# Minibinder variants against a DUF1871 family protein

The target was a DUF1871 family protein from Thermaceae.

Target sequence: MQDLAAQVQTYLQIYDPLGLGELAPPEQLYGPVVAEIVEQLALVRSAEEAAQAIHRVLYLAYGNQAGSVRNYAELGRDLFRLFQQDA

Starting binder: MRRLTRRERRRERRRLRVWEAWQELKADFRIHKAREARGEPTGMTHAEFIQYANDKLEALAAQ

Predicted structure:
């Protein structure tokens, strides 16, 4: 689970869906939301559900900067695949 | 706009190195995924790439 949390955080940092890397050090980004995203991703049953869950968590934490759920399709697929392999 | 201290300059240089590495990792990941989609050899799995990225960013940030 701890390795999974680090993987989720690194995926978020690489995708940087909110563009936060322009405002803060990239290696520090997304730490506060990782645990909730891991919890939500354990419950999803599809890549689409994963994208929706990630977007919802980010929207609640960062507001409108999270943008449209449509922007999370690729990240959602990658993280859904990750959880099928390691969950 | 005040001048930066030596400590502040060291932190800024470290941040720039991490930021540059992060930009390269984003570009490299996109290339990796494109090669995978075309069935071309990538040399590593997604999980291996993500671990490499995590290790690189943390190591640079710790300097």
């Amino acid at each position: 689970m701890q390795d999974l949390a680090a993987q989720v955080q690194t995926y978020l940092q690489i995708y940087d869906p909110l563009g936060l890397g322009e405002l803060a050090p990239p290696e520090q980004l997304y730490g506060p939301v990782v645990a909730e995203i891991v919890e939500q991703l354990a419950l999803v049953r599809s890549a689409e559900e994963a994208a929706q869950a990630i977007h919802r968590v980010l929207y609640l934490a960062y507001g409108n900067q999270a943008g449209s759920v449509r922007n999370y399709a690729e990240l959602g697929r990658d993280l859904f695949r990750l959880f099928q392999q390691d969950a | 706009m005040r001048r930066l201290t030596r400590r502040e300059r060291r932190r800024e240089r470290r941040r720039l190195r991490v930021w540059e590495a992060w930009q390269e990792l984003k570009a490299d990941f996109r290339i990796h995924k494109a090669r995978e989609a075309r069935g071309e050899p990538t040399g590593m799995t997604h999980a291996e790439f993500i671990q490499y990225a995590n290790d690189k960013l943390e190591a640079l940030a710790a300097q």

All structures and binding outcomes described here were predicted by computation, and none was measured in an assay.

## Trial 1: E36K

Glu36, on the binder's first helix, formed a salt bridge with target Arg81. When E36K was introduced, predicted binding declined. The variant could not be placed reliably on the target, but reversing the charge probably turned an attraction to Arg81 into a repulsion. The starting binder remained the parent sequence, the best design so far and the basis for the next swap.

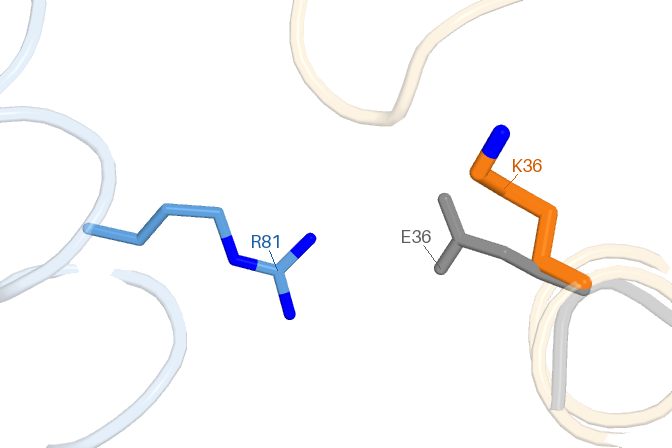
E36K overlaid on the parent's pose near target Arg81, with the old side chain gray, the new one orange and the target blue. Here and below, any dashes link polar atoms that lie close in one sampled model; only those that persist from model to model count as bonds in the text.

## Trial 2: F29I

Binder Phe29, also on helix 1, lay against target Ile14 and Tyr15. With F29I in place, modelled binding was far weaker than for the parent sequence, and the swap was dropped. No dependable pose emerged. Isoleucine is hydrophobic too, so this patch seemed to need the reach and flat face of the ring.

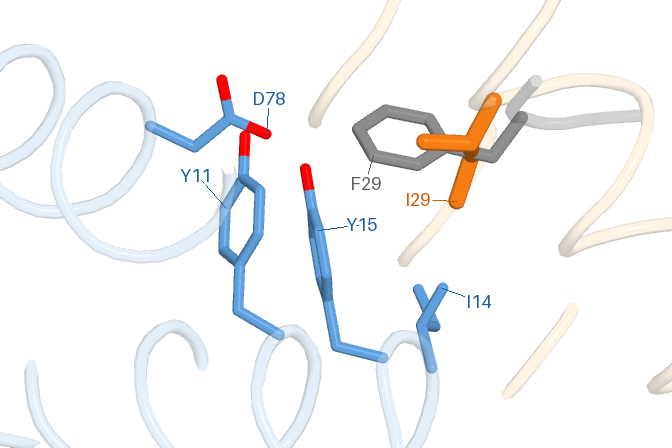
F29I beside target Tyr11, Ile14, Tyr15 and Asp78.

## Trial 3: K33H/A61I

On helix 1, binder Lys33 hydrogen-bonded to target Tyr15 and formed salt bridges with Glu74 and Asp78. On helix 2, binder Ala61 touched target Glu27. Once the binder carried K33H/A61I, its predicted affinity fell sharply, and neither swap was kept. The new geometry was uncertain. A shorter, mostly neutral histidine would serve those carboxylates poorly, although A61I may have contributed.

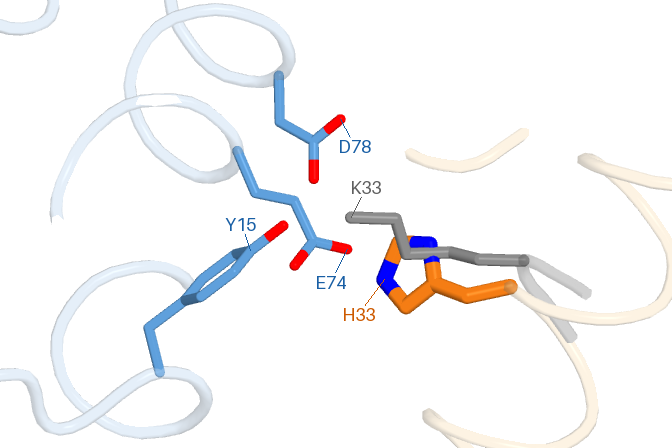
K33H overlaid on the parent's pose, with target Tyr15, Glu74 and Asp78.

## Trial 4: F29E

This swap put a carboxylate where binder Phe29 met target Ile14 and Tyr15. With F29E included, the binder was predicted to underperform the parent sequence badly, so phenylalanine stayed. The new contacts were unresolved, but burying a charge against a nonpolar patch, with target Asp78 nearby, was probably costly.

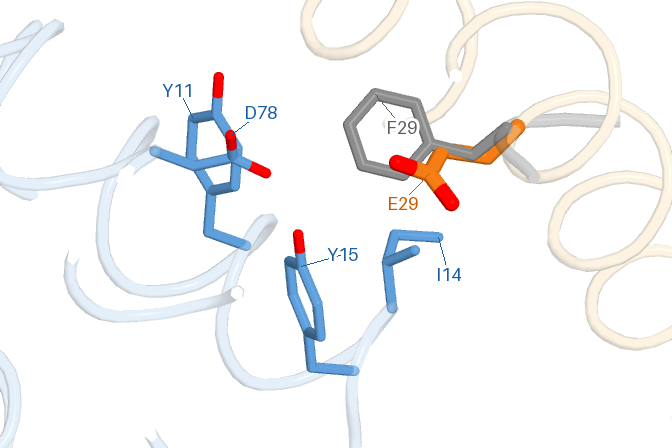
F29E overlaid on the parent's pose, with target Tyr11, Ile14, Tyr15 and Asp78.

## Trial 5: R15F

Binder Arg15, on helix 1, rested against Pro25 in a target loop. The predicted effect of R15F was weaker binding, and arginine was retained. Aromatic rings often stack well on proline, and without a trustworthy pose the contacts did not explain the loss.

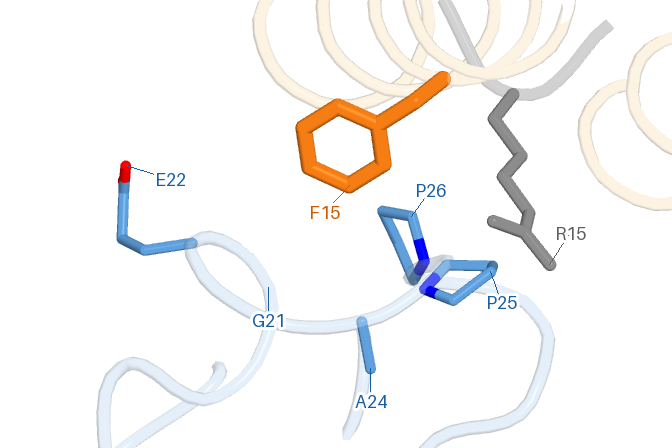
R15F near target Gly21, Glu22, Ala24, Pro25 and Pro26.

## Trial 6: L25Q

Binder Leu25, on helix 1, only grazed target Ile14. When L25Q was introduced, computed binding declined steeply, and the swap was discarded. The complex was poorly defined, and so marginal a contact hardly accounted for the drop. Leucine may instead have supported the packing between the binder's own helices.

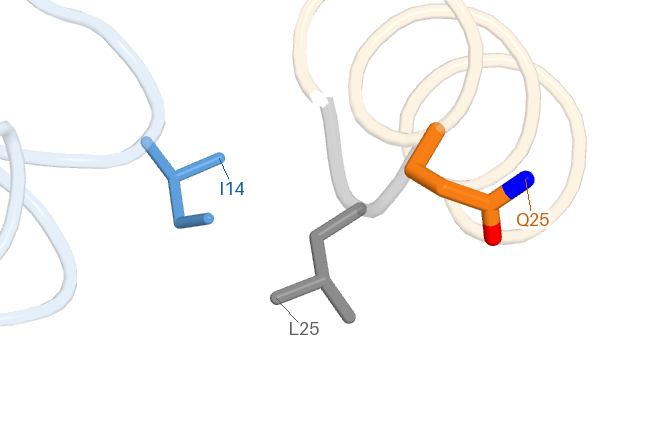
L25Q overlaid on the parent's pose beside target Ile14.

## Trial 7: I50T

From helix 2, binder Ile50 nestled against target Gln7, Thr10 and Tyr11. With I50T in place, predicted binding was weaker than for the parent sequence, which was kept. No reliable placement was found. Threonine has the same branching but is smaller and polar, so it presumably buried less nonpolar surface.

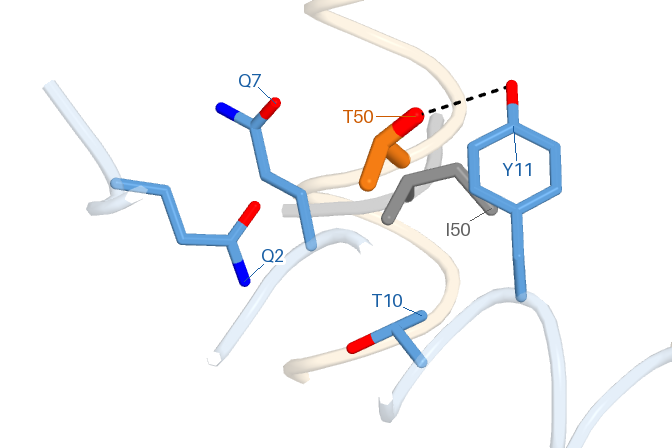
I50T with target Gln2, Gln7, Thr10 and Tyr11.

## Trial 8: Q23M/F29A/K33I

Along binder helix 1, Gln23 brushed target Glu22, Phe29 covered target Ile14 and Tyr15, and Lys33 paired with target Glu74 and Asp78. When the binder carried Q23M/F29A/K33I, its computed affinity fell a long way, and all three swaps were dropped. The binding mode was unclear. Losing both the ring and the charge was a plausible cause, though the trial could not apportion the damage.

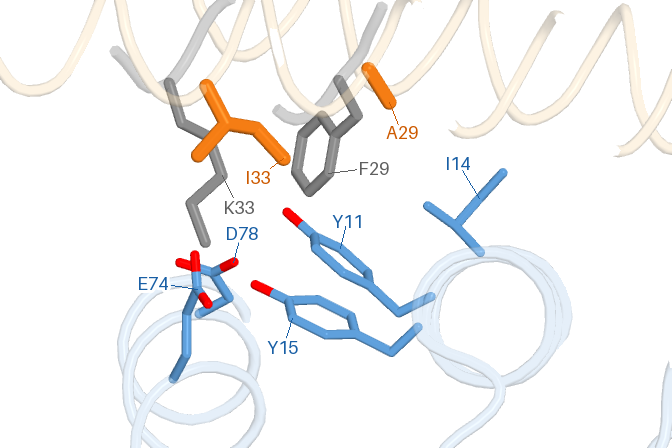
K33I and F29A overlaid on the parent's pose, with target Tyr11, Ile14, Tyr15, Glu74 and Asp78.

## Trial 9: W22F/H46T

Binder Trp22, on helix 1, hydrogen-bonded to the backbone of target Gln13 and contacted Asp16, Gly21 and Pro26. Binder His46, on helix 2, hydrogen-bonded to target Arg81. With W22F/H46T included, the binder was predicted to outbind the parent sequence by a wide margin, and it became the new parent.

Phe22 settled among target Gln13, Ile14, Gly21, Pro26 and Leu29, while Thr46 touched target Asp78. Elsewhere on the binder, Trp19 gained a hydrogen bond to the target's Gly21 backbone, Lys26 a salt bridge to target Asp16, and Ile50 contact with target Ile14. Binder Arg15 and Ala61 left target Pro25 and Glu27, respectively, and Lys33 lost its hydrogen bond to target Tyr15. The smaller ring may have let the binder seat better, but neither swap was tested alone.

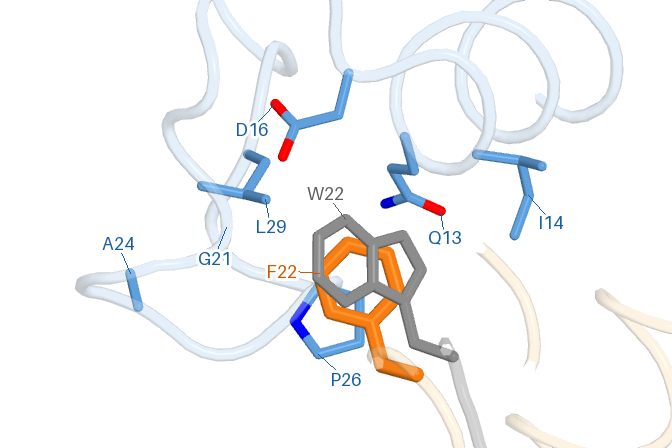
W22F among target Gln13, Ile14, Asp16, Gly21, Pro26 and Leu29.

## Trial 10: F22W/L25F/K26G

Binder Phe22 sat between target Ile14 and Pro26, Leu25 skimmed that same isoleucine, and Lys26 lay across it to pair with target Asp16. The expected effect of F22W/L25F/K26G was much weaker binding, so the parent sequence stood. The variant had no well-defined pose. Glycine would forfeit the salt bridge and could loosen helix 1, while the larger rings might have crowded the interface.

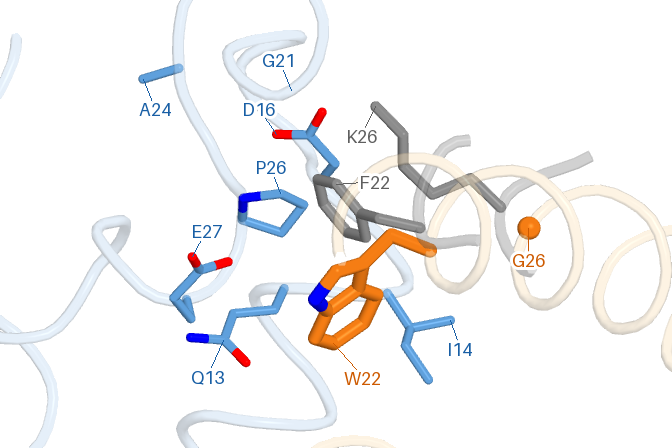
F22W and K26G near target Gln13, Ile14, Asp16, Gly21 and Pro26.

## Trial 11: F29I/K33R/N54K

Binder Phe29 still covered target Ile14 and Tyr15, Lys33 bridged to target Asp78, and Asn54 on helix 2 hydrogen-bonded to target Thr10. When F29I/K33R/N54K was introduced, modelled binding declined severely, and the set was rejected. The new contacts could not be assigned. F29I had been very damaging alone in the earlier parent and might have sufficed here, so little could be inferred about the other swaps.

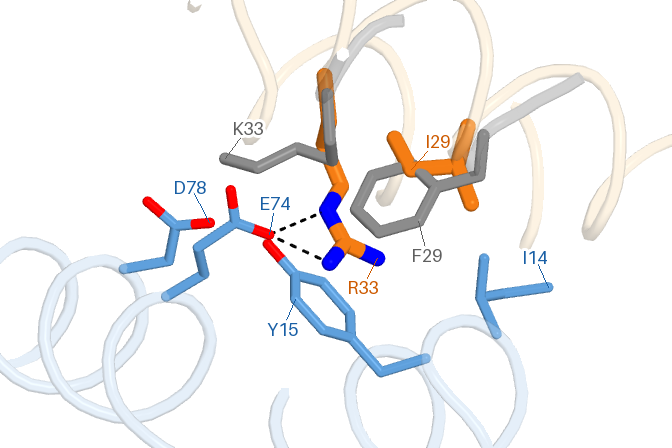
K33R and F29I with target Ile14, Tyr15, Glu74 and Asp78.

## Trial 12: K33L/A47F

Binder Lys33 leaned on target Glu74 while pairing with Asp78, and binder Ala47, on helix 2, just reached target Tyr11. With K33L/A47F in place, predicted binding was far weaker than for the parent sequence, and neither swap went forward. Leu33 contacted target Tyr15, and Phe47 met target Leu82. These nonpolar contacts apparently could not replace the salt bridge, although the bulk of Phe47 may have carried its own cost.

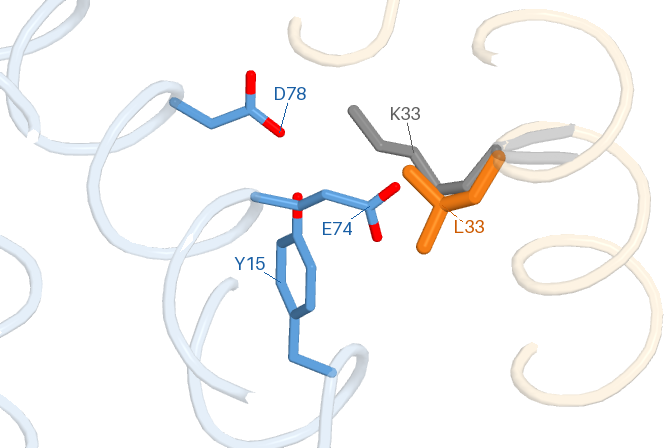
K33L with target Tyr15, Glu74 and Asp78.

## Trial 13: F22L/Q23V/F49L

Binder Phe22 filled its site around target Ile14 and Pro26, Gln23 now hydrogen-bonded to the target's Gly21 backbone, and Phe49 on helix 2 grazed target Ile14. Once the binder carried F22L/Q23V/F49L, its expected affinity fell, leaving the parent sequence unchanged.

Leu22 retained only target Gln13, and neither Val23 nor Leu49 engaged the target consistently. Binder Arg15 regained target Pro25, while binder Leu57 lost target Pro26. Poorer filling at position 22 and the missing hydrogen bond could both have mattered.

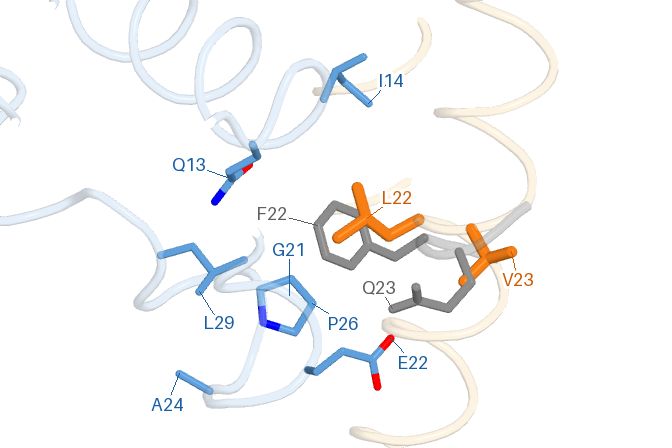
F22L and Q23V near target Gln13, Ile14, Gly21, Glu22, Pro26 and Leu29.

## Trial 14: K33I

Here binder Lys33, the partner of target Asp78, was changed alone. With K33I included, the binder was predicted to fall far short of the parent sequence, so lysine stayed. Ile33 made only glancing contact with target Tyr15, Glu74 and Asp78. This isolated swap suggested that the acidic patch needed a long, positively charged side chain.

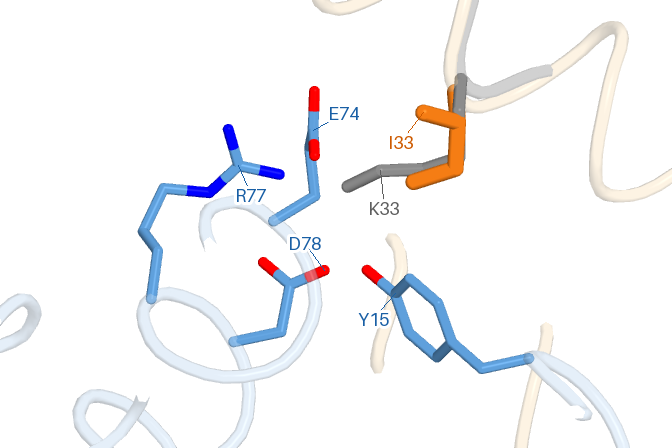
K33I with target Tyr15, Glu74, Arg77 and Asp78.

## Trial 15: L25Y/K33E/F49I

Binder Leu25 and Phe49 lay at the fringe of target Ile14, and Lys33 faced target Glu74 and Asp78. The computed effect of L25Y/K33E/F49I was much weaker binding, and the swaps were set aside. No convincing arrangement emerged. Glutamate would probably be repelled by the acidic patch, and the other changes may have disturbed the binder's core.

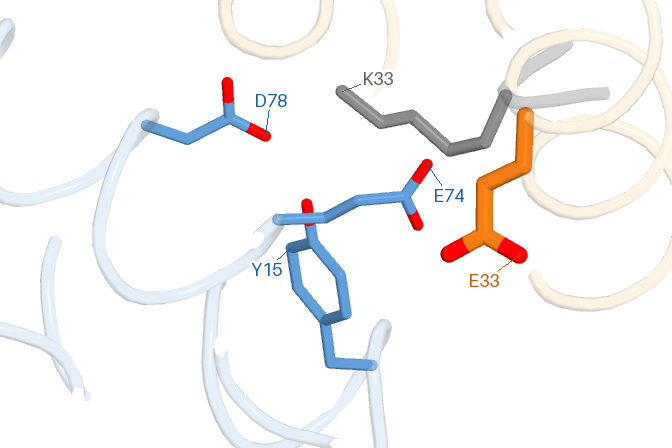
K33E overlaid on the parent's pose, with target Tyr15, Glu74 and Asp78.

## Trial 16: K26Q

Binder Lys26 ran alongside target Ile14 and formed a salt bridge with Asp16. When K26Q was introduced, predicted binding improved, and this variant became the parent sequence.

Gln26 hydrogen-bonded to target Asp16 and the backbone of Gln13. Binder Trp19 gained contact with target Leu23 and Ala24, including a hydrogen bond to the Ala24 backbone, while binder Leu57 lost target Pro26. The amide's hydrogen bonds, together with the closer fit of Trp19, apparently outweighed the lost charge pair.

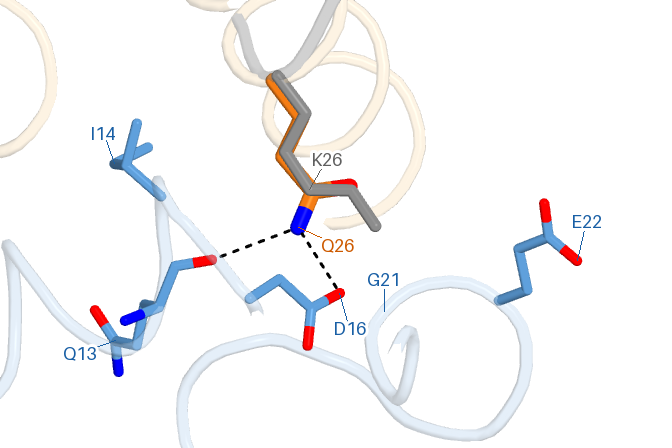
K26Q among target Gln13, Ile14, Asp16, Gly21 and Glu22.

## Trial 17: F29V/T46K/I50V

Binder Phe29 contacted target Ile14 and Tyr15, Thr46 touched target Asp78, and Ile50 spanned target Thr10, Tyr11 and Ile14. With F29V/T46K/I50V in place, modelled binding was far weaker than for the parent sequence, which was retained. The pose was indeterminate. The valines probably left Ile14 less well covered, in keeping with earlier losses at these positions, while the part played by Lys46 remained unknown.

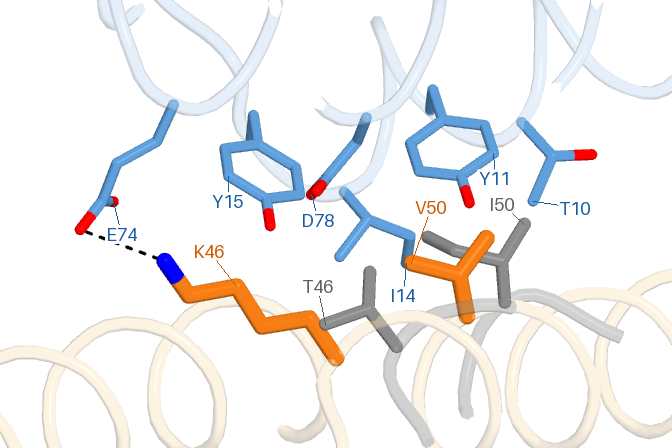
I50V and T46K with target Thr10, Tyr11, Ile14, Tyr15, Glu74 and Asp78.

## Trial 18: Q26M

The amide of binder Gln26 linked target Asp16 and the Gln13 backbone. When the binder carried Q26M, its predicted affinity fell sharply, and glutamine was kept. Met26 rested against target Asp16 and Gly21 without those hydrogen bonds. Binder Trp19 also lost its bonds to the target's Gly21 and Ala24 backbone and its contact with Leu23. Since methionine is similar in size, hydrogen bonding seemed to be the missing property.

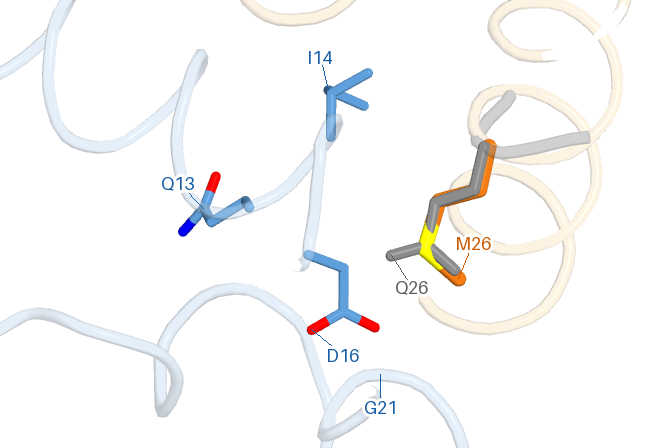
Q26M with target Gln13, Ile14, Asp16 and Gly21.

## Trial 19: Q23R/A47L/N54Q

Binder Gln23 hydrogen-bonded to the target's Gly21 backbone, Ala47 scarcely reached target Tyr11, and Asn54 hydrogen-bonded to target Thr10. With Q23R/A47L/N54Q included, the binder was predicted to outbind the parent sequence, and all three swaps were kept.

Arg23 lay against target Gly21 and Glu22, and Leu47 against target Tyr11. Gln54 held on to target Thr10 and added a hydrogen bond to the Ala6 backbone, while binder Thr46 lost contact with target Asp78. Each longer side chain plausibly extended the interface, but none could be credited individually.

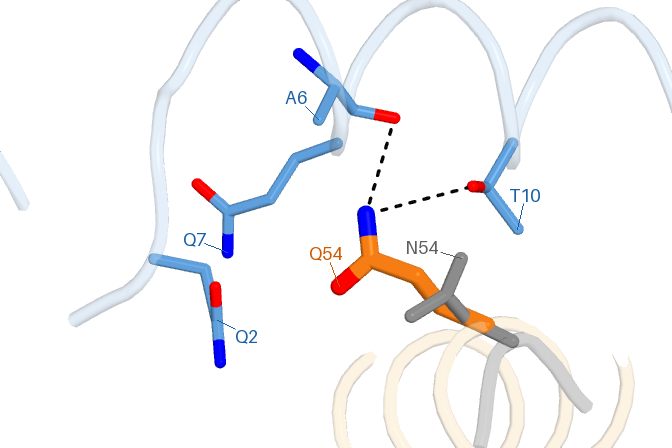
N54Q with target Gln2, Ala6, Gln7 and Thr10.

## The best design

The best design carried W22F/Q23R/K26Q/H46T/A47L/N54Q. It was predicted to bind far better than the start, with a confidently modelled interface.

Final binder: MRRLTRRERRRERRRLRVWEAFRELQADFRIHKAREARGEPTGMTTLEFIQYAQDKLEALAAQ

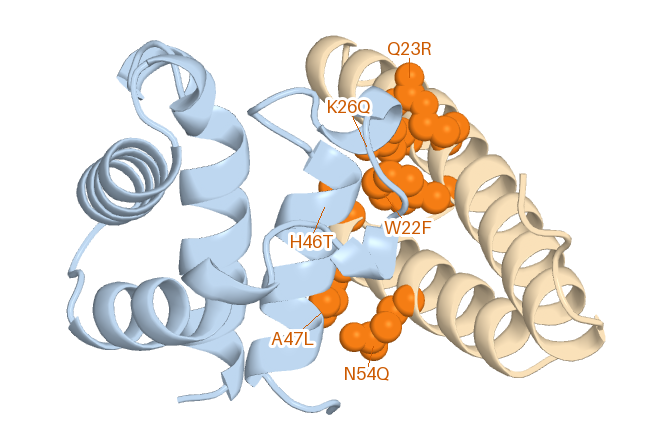
The final complex, with the target pale blue, the binder pale orange and side chains that differ from the start as orange spheres.

## What this target wants from a binder

The predictions favored hydrophobic cover around target Ile14, supplied by binder Phe22, Phe29 and Ile50. Every replacement of Phe29 fared far worse, and phenylalanine was favored over tryptophan or leucine at position 22, though only in combined swaps. The key polar positions were binder Lys33, with a positive charge reaching target Asp78, and Gln26, with an amide bonding to target Asp16 and the Gln13 backbone.

Binder Trp19, never itself varied, lay along target Leu23 to Pro26 and gained backbone hydrogen bonds as predicted binding improved. At the edges, the longer binder side chains Arg23, Leu47 and Gln54 were favored as a group.

The predictions disfavored smaller or polar residues at binder positions 29 and 50, neutral or acidic ones at 33, a nonpolar one at 26, charge reversal at 36 and phenylalanine at 15. They also favored keeping binder Leu25, despite how little of the target it touched.